# Antibody variants against single-stranded DNA-binding protein

The starting design was an antibody Fv lying along a pair of strands and their connecting loop on single-stranded DNA-binding protein. Its light chain followed the strands, while its heavy chain cupped the loop. All structures and binding outcomes described here came from computational predictions of the interface, and none was measured.

Target sequence: MRTGFYIVGVLKGYKASTFTNRDTGEVKDKHNIGIQLQDPDGYGGYNTTTQEIKVDERCINEGFKRTIQQHKDKLVMILVYPREWAMDGGRKGITYNFDENSMIQPIDENK

Starting design: VH: QITLKESGPTLVKPTQTLTLTCTVSGFSLTDDEIHWIRQPPGKALEWLGVIFAKDVKRYNAAFMSRLTITKDNSKNQVVLTMNNMDPVDTATYYCARLPNEDDPSAYWGQGTLVTVSS VL: DIQMTQSPSSLSASVGDRVTITCKASQDIRANLAWYQQKPGKAPKLLIYDADDRATGVPDRFSGSGYGTDFTFTISSLQPEDIATYFCQQSASKSWTFGQGTKLEIK

Backbone model:
């Protein structure tokens, strides 16, 4: 198993959409994996959130889509590459990237 | 803090030209696009057009013959010009920054009601 | 242009009820759908983007689903402050098209 940043959660699936380049109006593809996380709410329960993972276009093929379908709604670990971003006006955040070095691995439920 | 504010006349006569100004703060027009959207009273929102950061413009085909969007980056202003106004053009006019890949938030101005009547 | 057909046009429900609103696109828009809340005299507020992603600060009782042409917006347990008109909006083409709106009232 490679070292790095892993997101562990329930795989919700793959979603494709588009966005429009802010500079030119060029329409580009946007590819995301959704992974469901549980965070303690401080009262003995959990909040459920979905974390998006940005997928490099070069990873999108039939094998990738089969892997997503095979593991949908199952507990997985996903090797990701975090990248910080910032814009004028103080907007900033972190994008979690899935690229050709990334992997999706199911977690054995019987452990 | 990101804000957008529409300003301009609230009453125009039929056939006149409407000019509205959207003043933005908290971000740069050299980095972002601004949309114009209107809403006739009690009706659906209608997208009018967009100006992108590098001055590329795109208009709703229904309005493109009488619609112009321009901007002045140094003043943080985007200007909507709409010719040959008619009573059916009575609406609240909004400028907005819509969701994008790197910032999925939306920011709308408060809107300005423009009434077109004789 | 892509047409967005929203139903119902109006809806009355009780506090605590599950509320469902649908939106149908005239052609495949994949996940390029947003849901907005608009209260009287106010600008629209984004609730859901990319069909099923909640915007920052939006309560988890609001959810969206769908892909392609058929989309659903759900309020799992209606609260008094949820009185508003709700709109879907597509961004898949070179234009941006809105649904006609659903007015939600509390009994």
């Amino acid at each position: 198993m490679r070292t790095g940043f892993y997101i562990v959660g329930v795989l919700k699936g793959y979603k494709a959409s588009t966005f429009t380049n802010r500079d030119t109006g060029e329409v580009k593809d946007k590819h995301n994996i959704g992974i469901q996380l549980q965070d303690p709410d401080g009262y003995g329960g959990y909040n459920t959130t979905t974390q998006e993972i940005k997928v490099d276009e070069r990873c999108i093929n039939e094998g990738f889509k089969r892997t997503i379908q095979q593991h949908k709604d199952k507990l997985v670990m996903i090797l990701v590459y975090p990248r910080e971003w910032a814009m004028d006006g103080g907007r900033k955040g972190i994008t979690y990237n899935f690229d050709e070095n990334s992997m999706i691995q199911p977690i054995d439920e019987n452990k | 803090q990101i804000t957008l504010k529409e300003s301009g006349p609230t009453l125009v006569k039929p056939t006149q030209t409407l000019t509205l100004t959207c003043t933005v703060s908290g971000f740069s027009l050299t980095d972002d696009e601004i949309h114009w959207i209107r809403q006739p009273p009690g009706k659906a929102l209608e997208w009018l057009g967009v100006i992108f950061a590098k001055d590329v413009k795109r208009y709703n085909a229904a309005f493109m013959s009488r619609l112009t969007i321009t901007k002045d980056n140094s003043k943080n202003q985007v200007v909507l010009t709409m010719n040959n106004m008619d009573p059916v053009d009575t609406a609240t006019y909004y400028c907005a920054r819509l969701p994008n890949e790197d910032d999925p938030s939306a920011y709308w101005g408060q809107g300005t009601l423009v009434t077109v009547s004789s | 242009d892509i047409q967005m057909t929203q139903s119902p046009s109006s809806l009355s429900a009780s506090v605590g009820d599950r509320v469902t609103i649908t939106c149908k696109a005239s052609q495949d828009i994949r996940a390029n759908l947003a849901w907005y809340q608009q209260k009287p005299g106010k600008a629209p507020k984004l609730l859901i983007y990319d069909a099923d992603d909640r915007a920052t600060g939006v309560p988890d009782r609001f959810s969206g689903s769908g892909y392609g042409t058929d989309f659903t917006f759900t309020i799992s347990s209606l609260q008094p402050e949820d009185i508003a008109t709700y709109f879907c909006q597509q961004s898949a083409s070179k234009s941006w098209t809105f649904g006609q709106g659903t007015k939600l009232e509390i009994k």

Numbering is sequential along each chain. Antibody residues carry the prefix H: or L:, and unprefixed residues belong to the target.

Arg22, in the target loop, formed salt bridges with H:Asp32, H:Glu33 and H:Asp102, while H:Ala53 and H:Lys54 made backbone hydrogen bonds with Arg22 and Asp23. CDR-L1 ran beside Lys15 through Thr18, and three CDR-L2 aspartates faced a patch of mixed charge formed by Lys15, Lys30 and Glu52.

## Round 1: H:D103S/H:A106D/L:R30G

Of the three residues mutated, H:Asp103 grazed Arg22 and Arg91, H:Ala106 had no stable contact, and L:Arg30 engaged Ala16, the Ser17 backbone and Asp29. Predicted binding stayed about the same, and the starting design remained the current lead. Glycine only brushed Ala16, and neither new heavy-chain residue engaged the target. Gains elsewhere, including H:Asp102 against Met87, may have offset the lost Asp29 salt bridge.

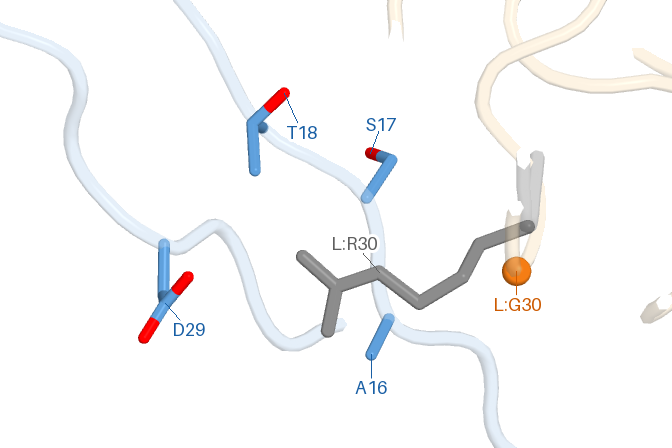
L:R30G is shown near Ala16, Ser17 and Asp29, with the old side chain gray, the new one orange and target residues blue. Each close-up shows one of several predicted models, with close polar atoms joined by dashes; some don't hold up in repeat predictions, and the text doesn't count them.

## Round 2: H:F52M

Methionine replaced H:Phe52, whose ring lay against Thr20, Arg22, Thr24 and Gly25 from CDR-H2. The modelled interaction was essentially unchanged, so phenylalanine stayed. Methionine kept all of that packing except Thr24, suggesting that a flexible nonpolar chain could stand in for the ring.

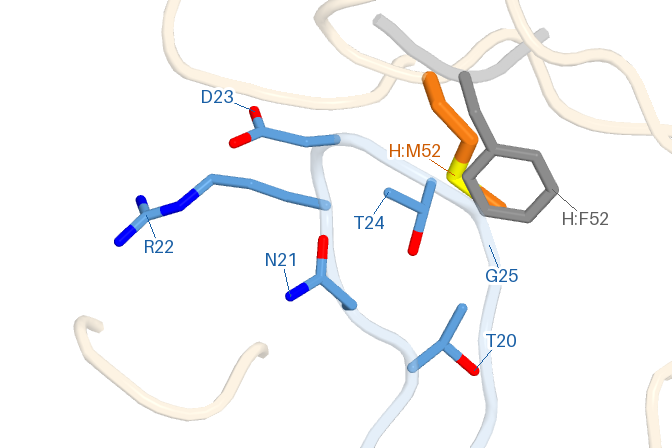
H:F52M is shown beside Thr20 through Gly25.

## Round 3: H:R58G

This mutation removed the H:Arg58 side chain, which hydrogen-bonded to the Gly25 backbone. It was expected neither to help nor to hurt and was set aside. Glycine made no lasting contact, while L:Trp96 settled against Thr20. The lost bond was apparently dispensable or compensated.

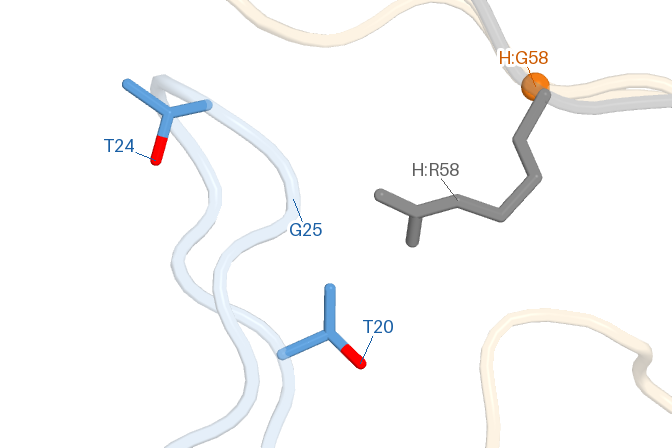
H:R58G is shown with Thr20, Thr24 and Gly25.

## Round 4: H:E101M

In CDR-H3, H:Glu101 rested on Phe19 and was changed to methionine. Predicted binding held level, leaving the current lead in place. Methionine rested on the same ring, so that contact probably needed only the side chain's carbon atoms.

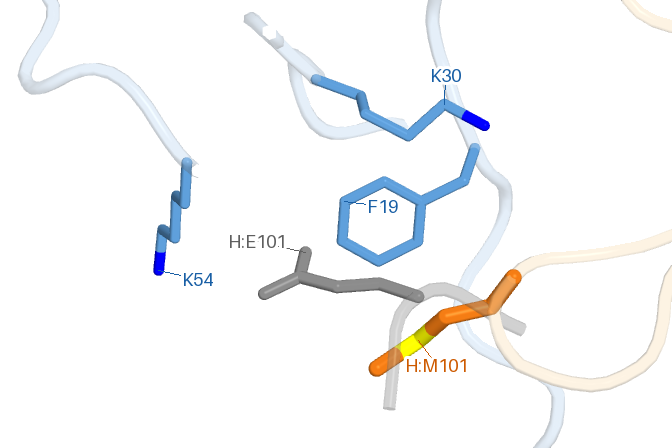
H:E101M is shown near Phe19, Lys30 and Lys54.

## Round 5: L:D53N

L:Asp53 in CDR-L2 formed a salt bridge with Lys15 but also sat close to the acidic Glu52. Changing it to asparagine was predicted to strengthen binding, and this variant became the current lead.

The amide hydrogen-bonded to both Lys15 and Glu52. Asparagine has nearly the shape of aspartate but is neutral and can donate hydrogen bonds, so it probably turned a repulsive neighbour into a partner. Across the interface, H:Ser28 and H:Asp31 reached Asp88, while H:Asp32 and H:Glu33 lost their salt bridges to Arg22.

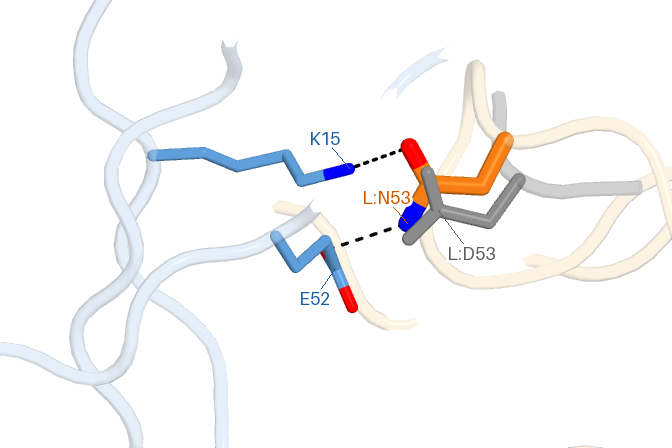
L:D53N is shown with Lys15 and Glu52.

## Round 6: H:G26Y/H:F52R/H:D103Y

Before mutation, H:Gly26 skimmed Gly89, H:Phe52 covered the Arg22 loop, and H:Asp103 paired with Arg91. The modelled interaction got weaker, and the set was dropped.

The pose shifted, and H:Ala53 lost its backbone bond to Arg22. H:Arg52 paired with Asp23 but pressed its positive charge against Arg22. H:Tyr103 lay against Trp85, Met87 and Arg91, while H:Tyr26 made only glancing contact. Repulsion at Arg22 was a plausible cause, although no mutation here was tested alone.

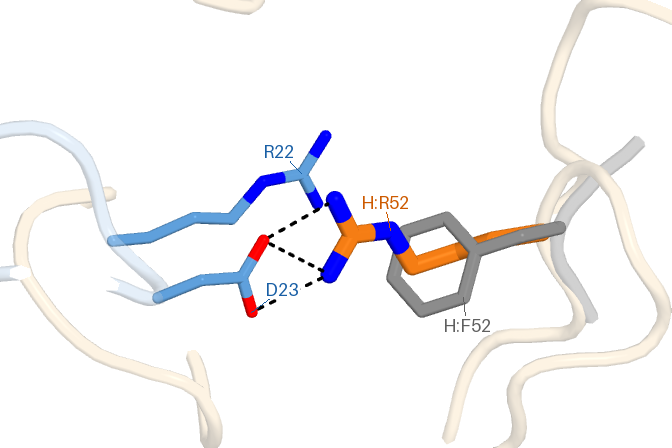
H:F52R is shown near Arg22 and Asp23, with the old binder laid onto the new pose.

## Round 7: H:N100S

H:Asn100, by now only lightly touching Thr20 and Arg22, was shortened to serine. This made no appreciable difference to predicted binding and was not kept. Serine had no persistent contact, but there had probably been little to lose.

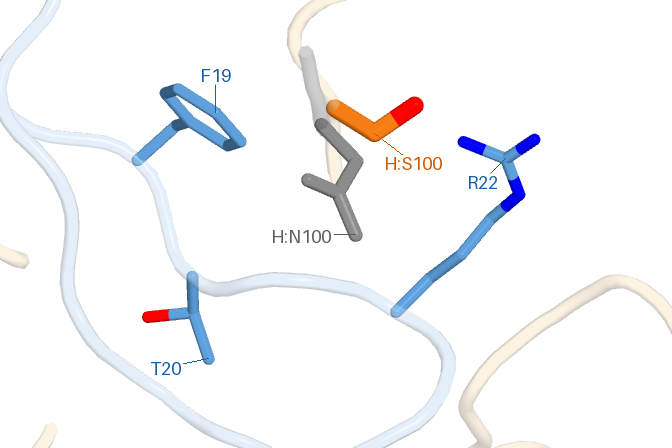
H:N100S is shown near Phe19, Thr20 and Arg22.

## Round 8: L:N32S/L:Y49K/L:N53M

L:Asn32 lay against Ser17 and Thr18 and hydrogen-bonded to the latter's backbone and side chain. Framework residue L:Tyr49 grazed Glu52, and L:Asn53 bridged Lys15 and Glu52. Mutating all three left the modelled interaction about as strong, and the current lead stood.

Serine kept only the backbone bond, lysine paired with Glu52 while approaching the positive Lys30, and methionine leaned on Thr50 and Glu52. These gains and losses may have cancelled, with L:53 still uncharged.

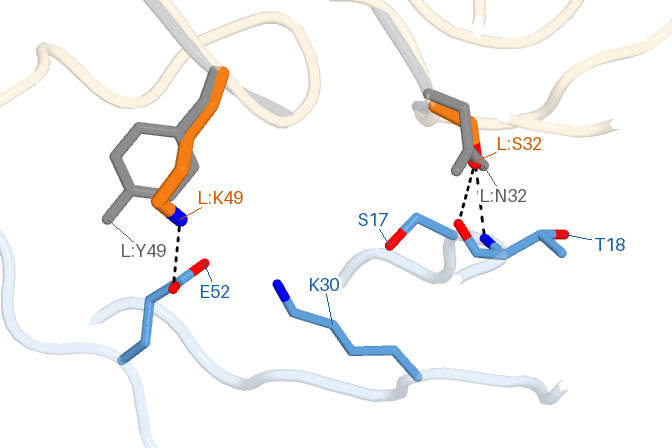
L:N32S/L:Y49K is shown with Ser17, Thr18, Lys30 and Glu52.

## Round 9: L:W96Y

Tyrosine replaced L:Trp96, a CDR-L3 residue just within reach of Thr20. The swap was predicted to be neutral, and tryptophan was retained. Tyrosine made equally faint contact, suggesting that ring size mattered little here.

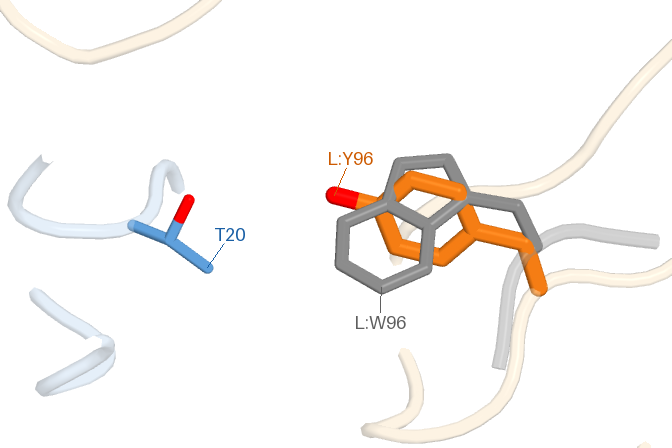
L:W96Y is shown beside Thr20.

## Round 10: H:N100T/L:R30D/L:N53W

These mutations replaced the lightly engaged H:Asn100, the L:Arg30 that contacted Ser17 and Asp29, and the L:Asn53 between Lys15 and Glu52. Together they were predicted to weaken binding greatly and were discarded.

The antibody could no longer be placed reliably, so its new contacts could not be read. Aspartate facing Asp29 might have been repelled, and tryptophan might have been too bulky for its site, but both explanations were conjecture.

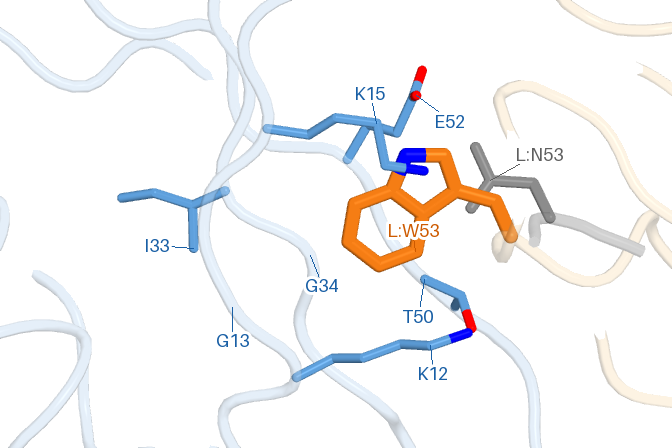
L:N53W is shown with target residues including Lys15, Thr50 and Glu52.

## Round 11: L:D52W

L:Asp52, salt-bridged to Lys15, became tryptophan. Expected binding hardly moved, and the aspartate stayed. The indole lay against Gly13 and Lys15, while L:Arg54 and L:Asp60 gained bonds to the Thr48 backbone. These contacts plausibly made up for the missing charge pair.

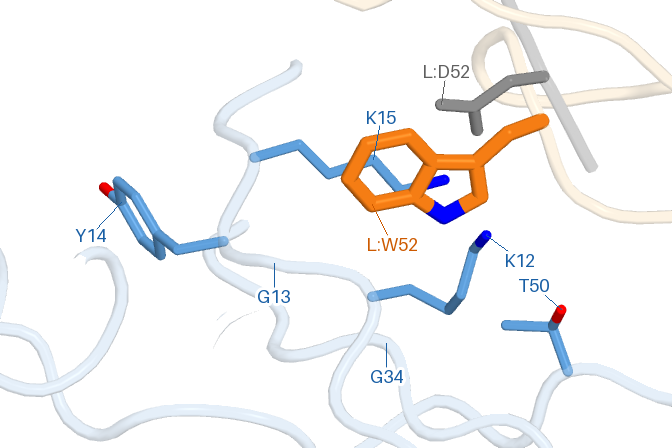
L:D52W is shown near Gly13, Tyr14 and Lys15.

## Round 12: L:R30K/L:D52T/L:N53D

Going in, L:Arg30 contacted Ser17 and Asp29, L:Asp52 paired with Lys15, and L:Asn53 bonded to Lys15 and Glu52. The combination was expected to hurt and was not carried forward.

Lysine preserved the arginine's contacts, and threonine hydrogen-bonded to Lys15. The restored L:Asp53 regained its salt bridge but again faced Glu52. Given round 5, that reversal was the likeliest cause, though the other mutations could have contributed.

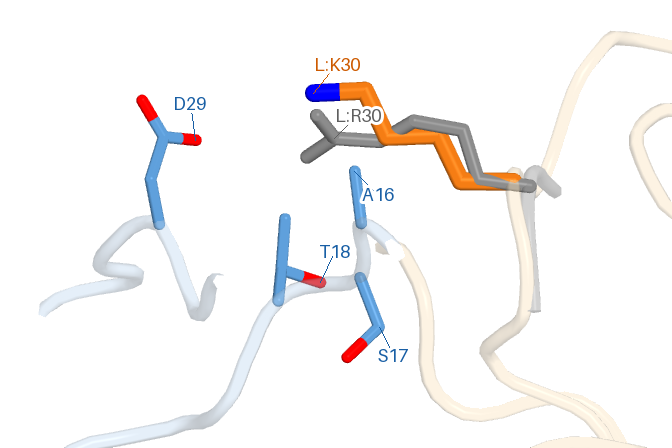
L:R30K is shown near Ala16, Ser17, Thr18 and Asp29.

## Round 13: L:D50N

L:Asp50 bonded through its backbone to Lys15, paired with Lys30 and sat near Glu52. With asparagine there, modelled binding was comparable, so the current lead was unchanged. The backbone bond survived and a hydrogen bond to Glu52 appeared, but the Lys30 salt bridge went. Relieving the repulsion apparently gained only about as much as that loss cost.

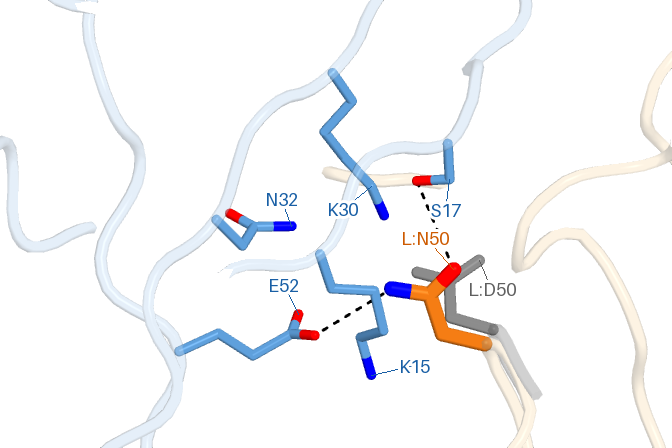
L:D50N is shown with Lys15, Lys30 and Glu52.

## Round 14: L:N32T

Threonine replaced L:Asn32, which lay along Ser17 and Thr18 and hydrogen-bonded to Thr18. The modelled interaction got stronger, and the mutation joined L:D53N in the current lead.

Threonine still touched Thr18 and bonded to both its backbone and side chain, while L:Asp50 gained a bond to Ser17. The contacts changed too little to explain the gain fully. A branched, less flexible side chain may have held the bonding geometry better than asparagine or the serine of round 8.

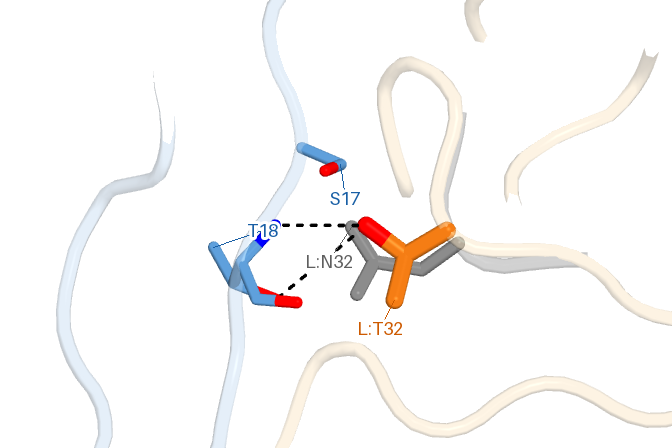
L:N32T is shown beside Ser17 and Thr18.

## Round 15: H:E33M/H:D102Y/L:R30K

H:Glu33 now leaned on Arg22 without a salt bridge, H:Asp102 paired with Arg22 and touched Trp85, and L:Arg30 engaged Ala16, Ser17 and Asp29. Replacing them was expected to help, and all three mutations entered the current lead.

Methionine covered Thr20 and Arg22, and tyrosine lay against Arg22, Trp85 and Met87. Lysine kept the Asp29 salt bridge but lost the bond to the Ser17 backbone. Arginine's aliphatic stem and flat head both offer packing surface, so a snugger enclosure of Arg22 was a reasonable explanation, although no single mutation could be credited.

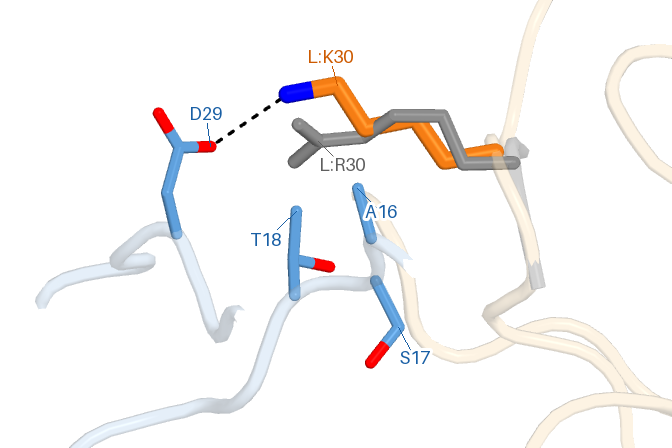
L:R30K is shown with Ala16, Ser17, Thr18 and Asp29.

## Round 16: H:F52S

H:Phe52, still against Thr20, Arg22, Thr24 and Gly25, was cut down to serine. Predicted binding was similar, and the ring was kept. Serine touched Asp23 and bonded to its backbone, while H:Val56 met Thr24, perhaps compensating for the lost packing.

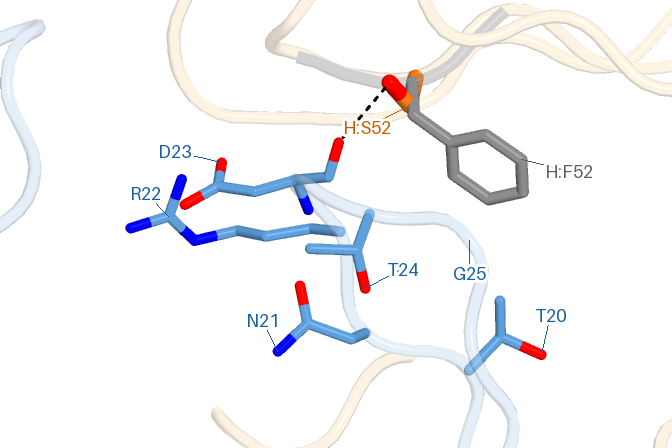
H:F52S is shown beside Thr20 through Gly25.

## Round 17: H:E101Y

Tyrosine replaced H:Glu101, which rested on Phe19 and by now also paired with Arg22. The modelled interaction got neither stronger nor weaker, so glutamate remained. The ring reached Phe19, Lys30 and Lys54, apparently an even trade of a salt bridge for broader packing.

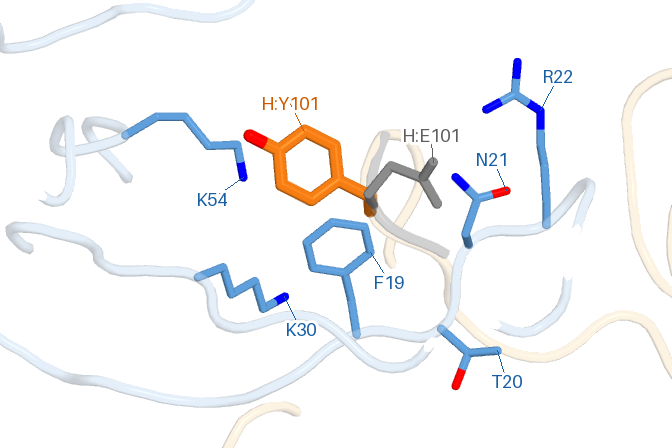
H:E101Y is shown near Phe19, Arg22, Lys30 and Lys54.

## Round 18: L:S91N

L:Ser91 in CDR-L3 only brushed Thr18 and Thr20. Asparagine was predicted to leave binding much as it was and was not adopted. It touched the same residues just as faintly, its extra length seemingly finding no partner.

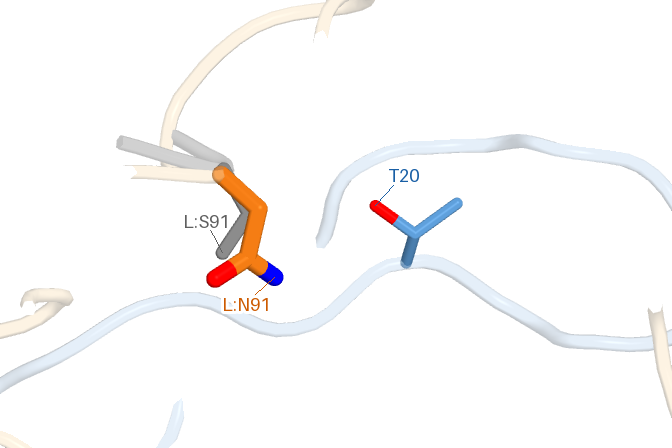
L:S91N is shown beside Thr20.

## The best design

The round 15 variant, carrying H:E33M/H:D102Y/L:R30K/L:N32T/L:D53N, finished as the best design. It was predicted to bind far more strongly than the start, with a confidently modelled interface.

Final design: VH: QITLKESGPTLVKPTQTLTLTCTVSGFSLTDDMIHWIRQPPGKALEWLGVIFAKDVKRYNAAFMSRLTITKDNSKNQVVLTMNNMDPVDTATYYCARLPNEYDPSAYWGQGTLVTVSS VL: DIQMTQSPSSLSASVGDRVTITCKASQDIKATLAWYQQKPGKAPKLLIYDADNRATGVPDRFSGSGYGTDFTFTISSLQPEDIATYFCQQSASKSWTFGQGTKLEIK

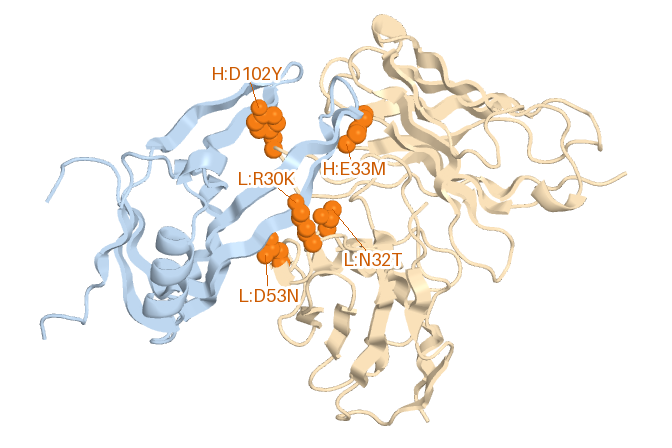
The whole final complex is shown with the target pale blue, the binder pale orange and side chains that differ from the start as orange spheres.

## What this target wants from a binder

On the light chain, the predictions favored a neutral hydrogen-bonding residue at L:53, between Lys15 and Glu52, and threonine at L:32 against Thr18. These were the only gains traced to single mutations. The best design also kept a positive residue at L:30 facing Asp29 and acids at L:50 and L:52 facing Lys30 and Lys15, though each position tolerated an uncharged replacement.

On the heavy chain, the predictions favored methionine at H:33 and tyrosine at H:102, as part of a combined change. These surrounded Arg22 and reached Thr20, Trp85 and Met87, while the backbones of H:Ala53 and H:Lys54 held the target loop. H:52 accepted phenylalanine, methionine or serine, and H:101 accepted varied side chains able to rest on Phe19.

The clearest thing to avoid was an acid at L:53. Arginine at H:52, aspartate at L:30 and tryptophan at L:53 were also suspect, but appeared only in combinations predicted to weaken binding. Because opposite charges lie close together on this surface, the predictions favored side chains that suited all their neighbours over those that gained one salt bridge beside a like charge.